# Swapping side chains on a minibinder for a DUF6841 protein

The binder covers a mostly helical surface of a bacterial DUF6841 domain-containing protein. Near the target's N-terminus, this surface offers leucines, a phenylalanine and a few basic residues. Farther along, acidic and nonpolar side chains are mixed.

Target sequence: MNLLRRLKFLFLVLLIAGTAAGQAEAETSDVMALATLDRFMHAFNDQDIKAWAATLHYPHVRFASSQVMIYDSATSFQDRSVFPALQATGWHHSLWTSRTITLSSDTKVHIDTEFERQNANNHTIGRYRSLYIVTKKDGHWGIQARSSLAP

The starting design, a 94-residue minibinder: GMTFQDIDKLNISAEKKKELGQKFAEKYAKEILENGSFDAIVNLIAVTVKYAGKKEAKDFFFEFAKEIKSEEARNYFLNRVYSFYGGKAPYYYR

A model of the two together, with the target as the first chain:
Amino acid sequence: MNLLRRLKFLFLVLLIAGTAAGQAEAETSDVMALATLDRFMHAFNDQDIKAWAATLHYPHVRFASSQVMIYDSATSFQDRSVFPALQATGWHHSLWTSRTITLSSDTKVHIDTEFERQNANNHTIGRYRSLYIVTKKDGHWGIQARSSLAP
Amino acid sequence: GMTFQDIDKLNISAEKKKELGQKFAEKYAKEILENGSFDAIVNLIAVTVKYAGKKEAKDFFFEFAKEIKSEEARNYFLNRVYSFYGGKAPYYYR
Repeated sequence: MNLLRRLKFLFLVLLIAGTAAGQAEAETSDVMALATLDRFMHAFNDQDIKAWAATLHYPHVRFASSQVMIYDSATSFQDRSVFPALQATGWHHSLWTSRTITLSSDTKVHIDTEFERQNANNHTIGRYRSLYIVTKKDGHWGIQARSSLAP
Repeated sequence: GMTFQDIDKLNISAEKKKELGQKFAEKYAKEILENGSFDAIVNLIAVTVKYAGKKEAKDFFFEFAKEIKSEEARNYFLNRVYSFYGGKAPYYYR
């Protein structure tokens, strides 16, 4: 296939200069960290608490609503009370509207986000900024901490 | 099974690691074209950036996106590429 030959060529032509191996690893980390946020949002929108908890690393820290919440395990995180509280506001689903990487390394990525909360008719009922800290542990990326301006 | 993330654990030359990276990239590219696999999308972008370079891979990713038949997979791929390289994504992915 023409594309597969172009892919092979891309790897061959760029054998020159193993420049910043740390830079290449950090750029790979960015890809994996953004994917982790995708899984977080998908699980959250499905109200799949088990899948949602699986996107996190533990202890997981959330700074929001003038509180510091620490969840020591996936079991302690799986409190479904967040969904009724959100639904009382008219919430149906959320989406990422902006994600900017502000720090990257081979094991840690900071992502400055904007997301919306929408009702069942896709009308915006809130727009919020939040910082996500995503870390790699034992080959697995997970959200270690988040700081949110969302109530 | 072994993933591209296991390559660095091998006690082999950087050139051999790059060859393995290229093999994984081909595998993921085929999975995307055949099945629209979201995991393969993430892995293709990651392994290609790691072993071929972020700047160097940019044009390939935009050309590759044109070949993805599944609209959902193509939109996800483009959102990931735009998020990674900057610019305005034409679609939001939920």

All structures and outcomes here are computed, and none comes from a binding experiment. Each step makes one swap in the best design so far and is compared with that design.

## Step 1: T48L

What happens when leucine replaces threonine in the binder's helix 3?

Result: T48L is predicted to be helpful and is carried forward. Threonine rests against target F11, whereas leucine also reaches L7 and L10. A larger nonpolar side chain probably suits this oily patch, and the design improves even though binder E26 loses its salt bridge to target K8.

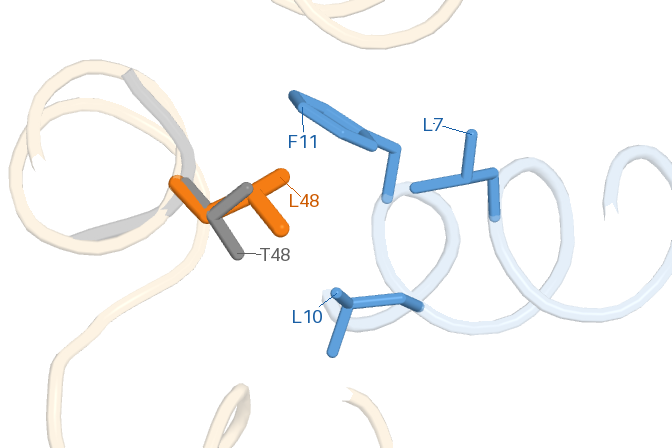
T48L beside target L7, L10 and F11, with the old side chain gray, the new one orange and target residues blue. In every panel, a dashed line is a polar contact in that particular model; the text counts only contacts that most of the models share.

## Step 2: Y51W

How does tryptophan compare with tyrosine one turn along helix 3?

Result: Y51W is predicted to destabilize the complex, so tyrosine stays. Tyrosine only grazes target F11 and I16, while tryptophan packs against both. The added contact does not explain the setback, though the larger ring may be awkward to accommodate.

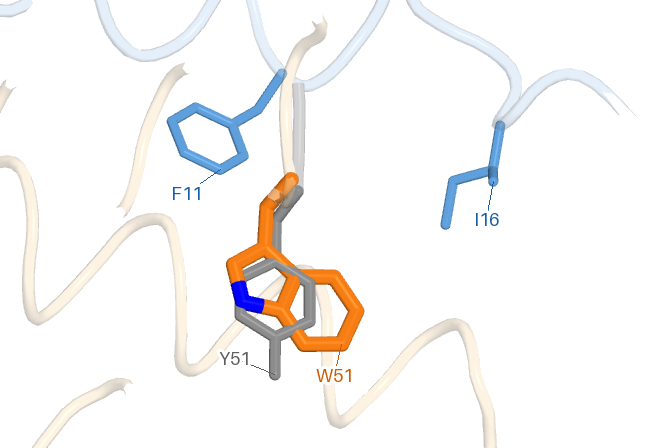
Y51W with target F11 and I16.

## Step 3: K54E

What follows from reversing a charge in the binder's helix 4?

Result: K54E is predicted to be very harmful and is dropped. Lysine lies against target E27, but the glutamate variant has no reliably modelled position on the target. Repulsion between the two acidic side chains is a likely cause.

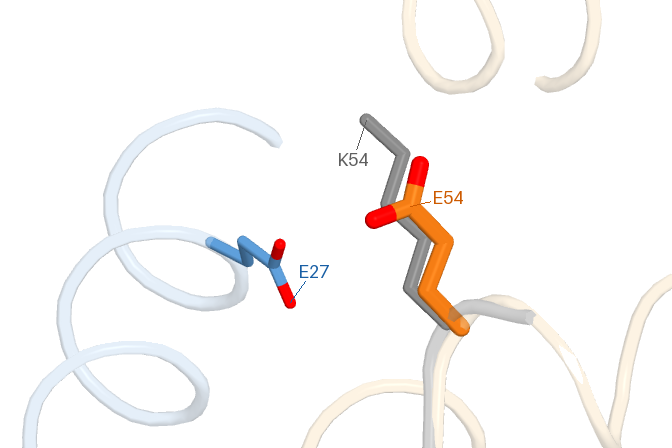
K54E laid onto the earlier design's pose, near target E27.

## Step 4: F84K

How does the binder fare with lysine in place of phenylalanine in helix 5?

Result: F84K is predicted to be strongly deleterious, and phenylalanine remains. The ring sits against target V31, and with lysine the binder's placement becomes uncertain. A flexible, charged chain is presumably a poor cover for this nonpolar spot, despite the acidic residues nearby.

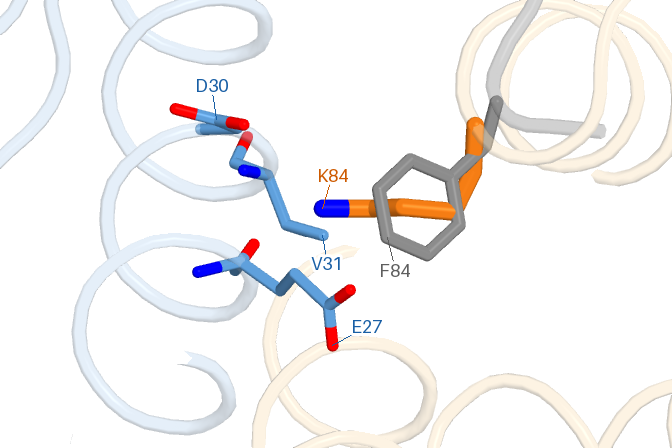
F84K laid onto the earlier design's pose, with target E27, D30 and V31.

## Step 5: Q5F

What does exchanging glutamine for phenylalanine do in the binder's helix 1?

Result: Q5F is predicted to destabilize the complex greatly and is set aside. Glutamine makes a hydrogen bond to the backbone of G139 in a target loop. A phenyl ring cannot supply that bond, which may be why the variant has no dependable bound arrangement.

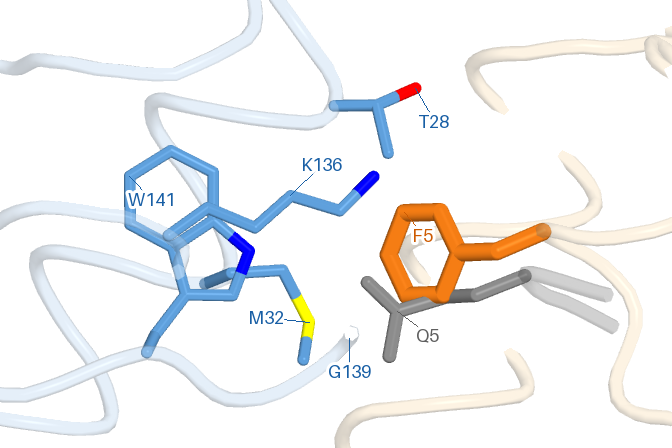
Q5F among target T28, M32, K136, G139 and W141.

## Step 6: F4T

Next door in helix 1, what if phenylalanine becomes threonine?

Result: The F4T swap is predicted to be highly harmful and is not kept. Phenylalanine leans on target T28, whereas the threonine variant cannot be placed with confidence. The ring might support the binder's own fold as well as the interface.

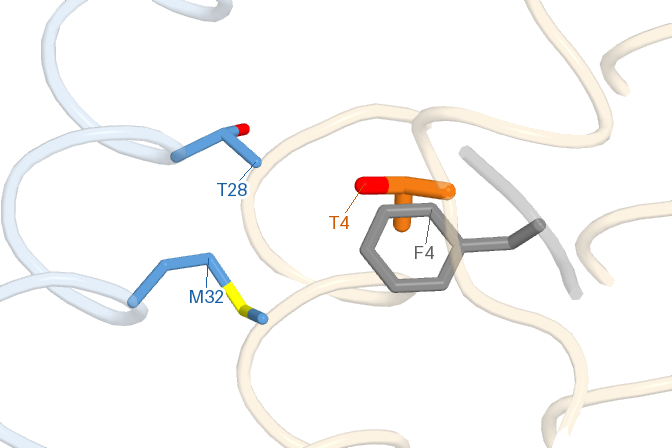
F4T near target T28 and M32.

## Step 7: F60D

What is the effect of aspartate instead of phenylalanine in helix 4?

Result: F60D is predicted to be severely deleterious, so the ring stays. It nestles against target L3 and L7, and no trustworthy complex emerges with aspartate. A short, charged side chain probably leaves these leucines uncovered and is costly to shield from water.

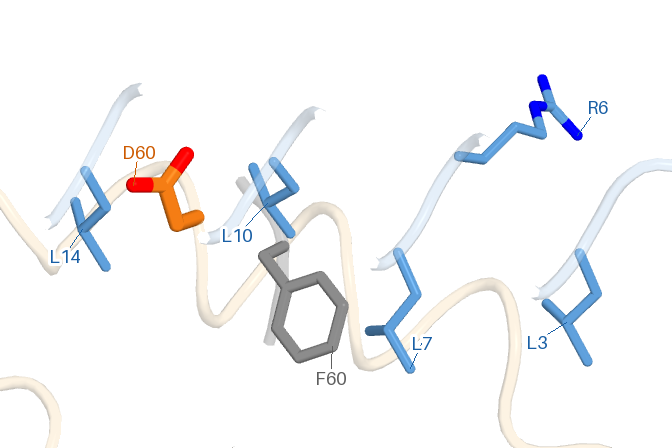
F60D with target L3, R6, L7, L10 and L14.

## Step 8: A57S

What comes of turning an alanine in helix 4 into serine?

Result: A57S is predicted to stabilize the complex and joins T48L in the best design so far. Both alanine and serine merely brush target L10. Elsewhere, binder A25 and E63 lose packing against target F11 and R6, respectively. These contacts do not account for the gain.

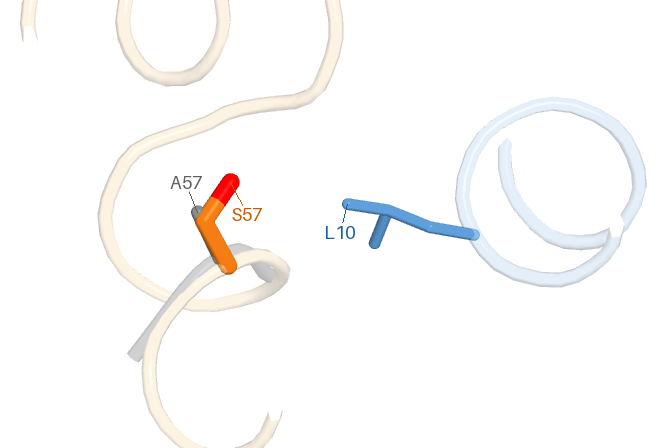
A57S next to target L10.

## Step 9: Y51F

How does the design respond when the tyrosine in helix 3 loses its hydroxyl?

Result: Y51F is predicted to be neutral, and tyrosine is retained. Either ring packs against target F11, which suggests that the hydroxyl adds little. Taken with Y51W, this points to a preference for a single ring over the bulkier indole.

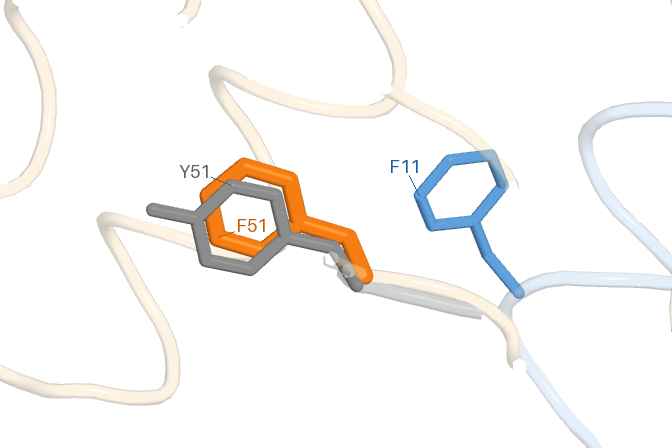
Y51F beside target F11.

## Step 10: Q5M

What happens with methionine in place of glutamine in helix 1?

Result: Q5M is predicted to be harmful and is discarded. The hydrogen bond to the backbone of target G139 disappears, and methionine only skims M32, G139 and W141. Such light contact seems too little to repay the lost bond.

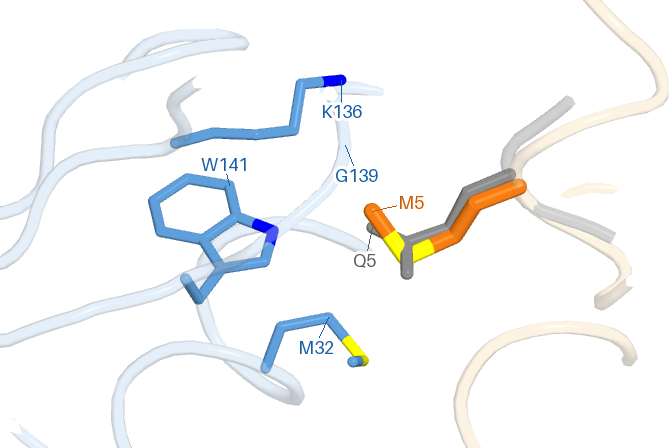
Q5M with target M32, K136, G139 and W141.

## Step 11: Q5F

With A57S now present, how does phenylalanine fare at binder position 5?

Result: Once again, Q5F is predicted to be strongly deleterious, and glutamine stays. This time the ring is modelled against target M32, but the hydrogen bond to G139 is gone, as is the salt bridge from binder E63 to target R6. Both replacements tried here remove the amide, and the rigid ring may be harder to fit than methionine.

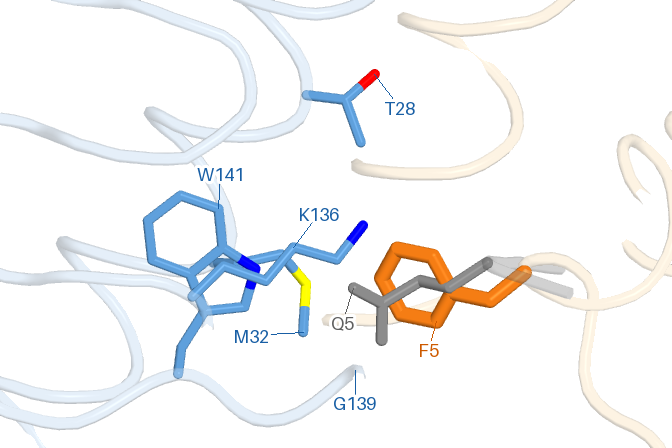
Q5F near target T28, M32, K136, G139 and W141.

## Step 12: E26L

What does leucine do in place of glutamate in the binder's helix 2?

Result: E26L is predicted to destabilize the complex sharply and is dropped. Glutamate contacts target L4, whereas leucine meets L7, and binder A52 loses touch with target F11. These small changes do not explain so large an effect. The negative charge may matter because target K8 is nearby, even without a direct salt bridge.

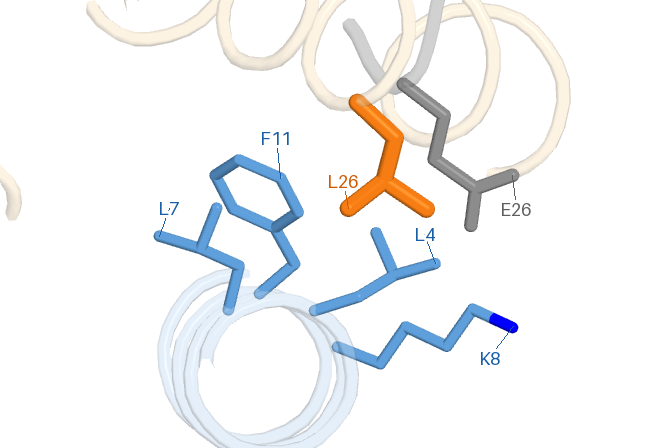
E26L with target L4, L7, K8 and F11.

## Step 13: A29H

One turn along helix 2, what if alanine grows into histidine?

Result: A29H is predicted to be harmless but brings no clear gain, so alanine remains. Alanine hardly reaches target L3 and L7, while histidine settles against L4 and L7. Losses elsewhere, including the salt bridge between binder E63 and target R6, may offset the added packing.

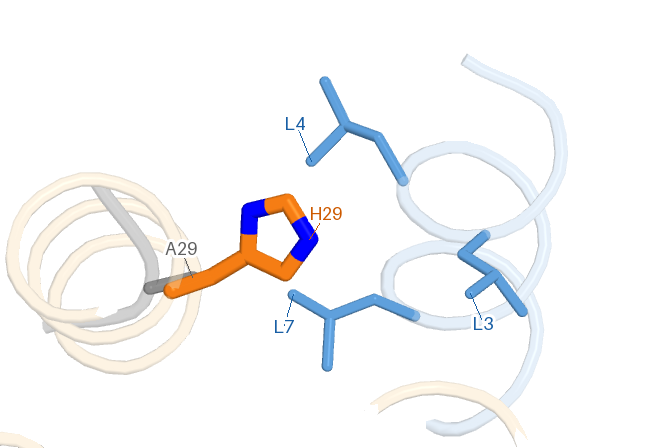
A29H beside target L3, L4 and L7.

## Step 14: F60L

How does leucine compare with phenylalanine at position 60 in helix 4?

Result: F60L is predicted to be very harmful and is not adopted. The ring spans target L3, R6 and L7, but leucine contacts L10 and L14 instead, and binder L48 loses its hold on target L7. Since aspartate and leucine both fare badly, the position appears to need the ring's size and shape as well as its nonpolar character.

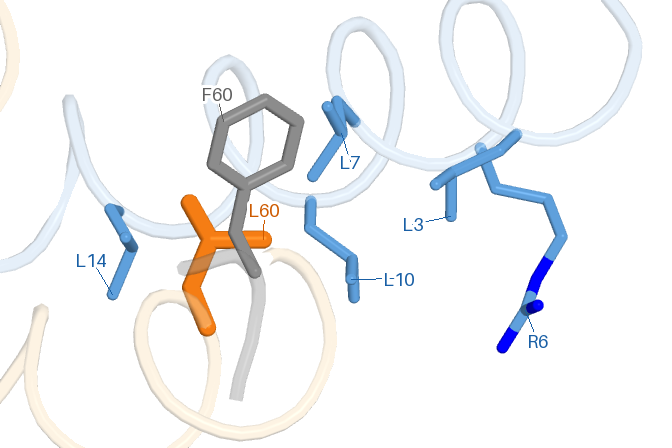
F60L among target L3, R6, L7, L10 and L14.

## Step 15: G21D

What follows when a glycine in helix 2 becomes aspartate?

Result: G21D is predicted to be deleterious, so glycine is kept. Each makes only glancing contact with target F11, but with aspartate the binder shifts. Some new contacts form, while binder Q22 and L48 lose packing against target K8 and L7, and binder K50 loses its salt bridge to target E25. Added bulk or charge near F11 may drive the movement.

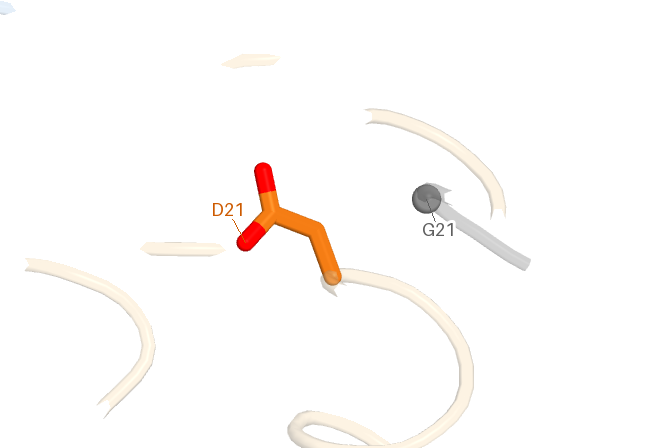
G21D, with no target residue close enough to be drawn.

## Step 16: R80L

What happens when leucine replaces arginine in helix 5?

Result: R80L is predicted to be highly beneficial and is carried forward. Arginine packs against target L34, hydrogen-bonds to the V31 backbone and forms a salt bridge with D38, but it also lies near the positive charge of target R99. Leucine keeps only the L34 contact, while binder S83 now touches L34 and hydrogen-bonds to R99. Relief of charge repulsion, together with these new contacts, probably outweighs the polar bonds given up.

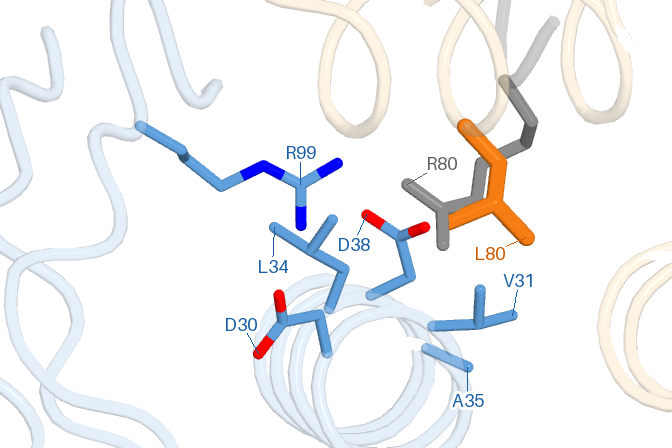
R80L with target D30, V31, L34, A35, D38 and R99.

## The final design: T48L/A57S/R80L

The best design overall carries T48L/A57S/R80L. Together these swaps are predicted to stabilize the complex greatly relative to the start, and the interface is modelled with confidence.

Final sequence: GMTFQDIDKLNISAEKKKELGQKFAEKYAKEILENGSFDAIVNLIAVLVKYAGKKESKDFFFEFAKEIKSEEARNYFLNLVYSFYGGKAPYYYR

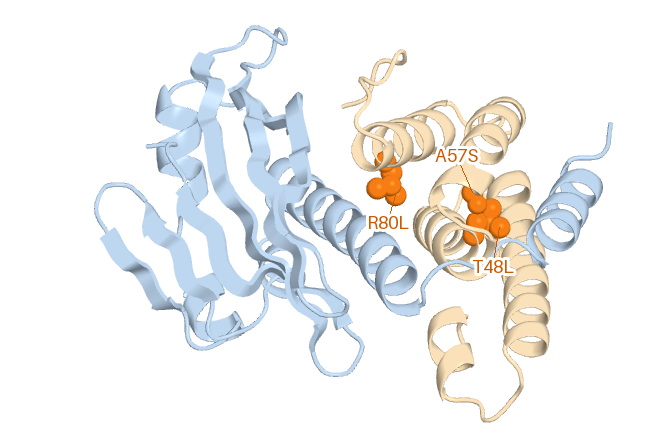
The whole final complex, with the target pale blue, the binder pale orange and the side chains of T48L/A57S/R80L as orange spheres.

## What this target wants from a binder

The predictions favor nonpolar cover on two helical patches. Around target L7, L10 and F11, they favor leucine at binder position 48, phenylalanine at 60, and tyrosine or phenylalanine at 51. Around target V31 and L34, they favor phenylalanine at binder position 84 and leucine at 80, with binder S83 bonding to target R99.

At the edges, the models prefer binder Q5 for its hydrogen bond to the target backbone, K54 near target E27, and E26 near target K8. The Q5 bond is not among the final design's modelled contacts, so that explanation is tentative. Binder F4 and S57 are also favored, for less clear reasons: F4 no longer packs against target T28 after R80L, and S57 makes little contact.

The predictions argue against like charges beside target E27 or R99, against aspartate at binder positions 21 and 60, and against lysine at 84. They also caution against shrinking F60 or adding bulk merely to gain contact, which brings no predicted benefit at binder positions 29 and 51.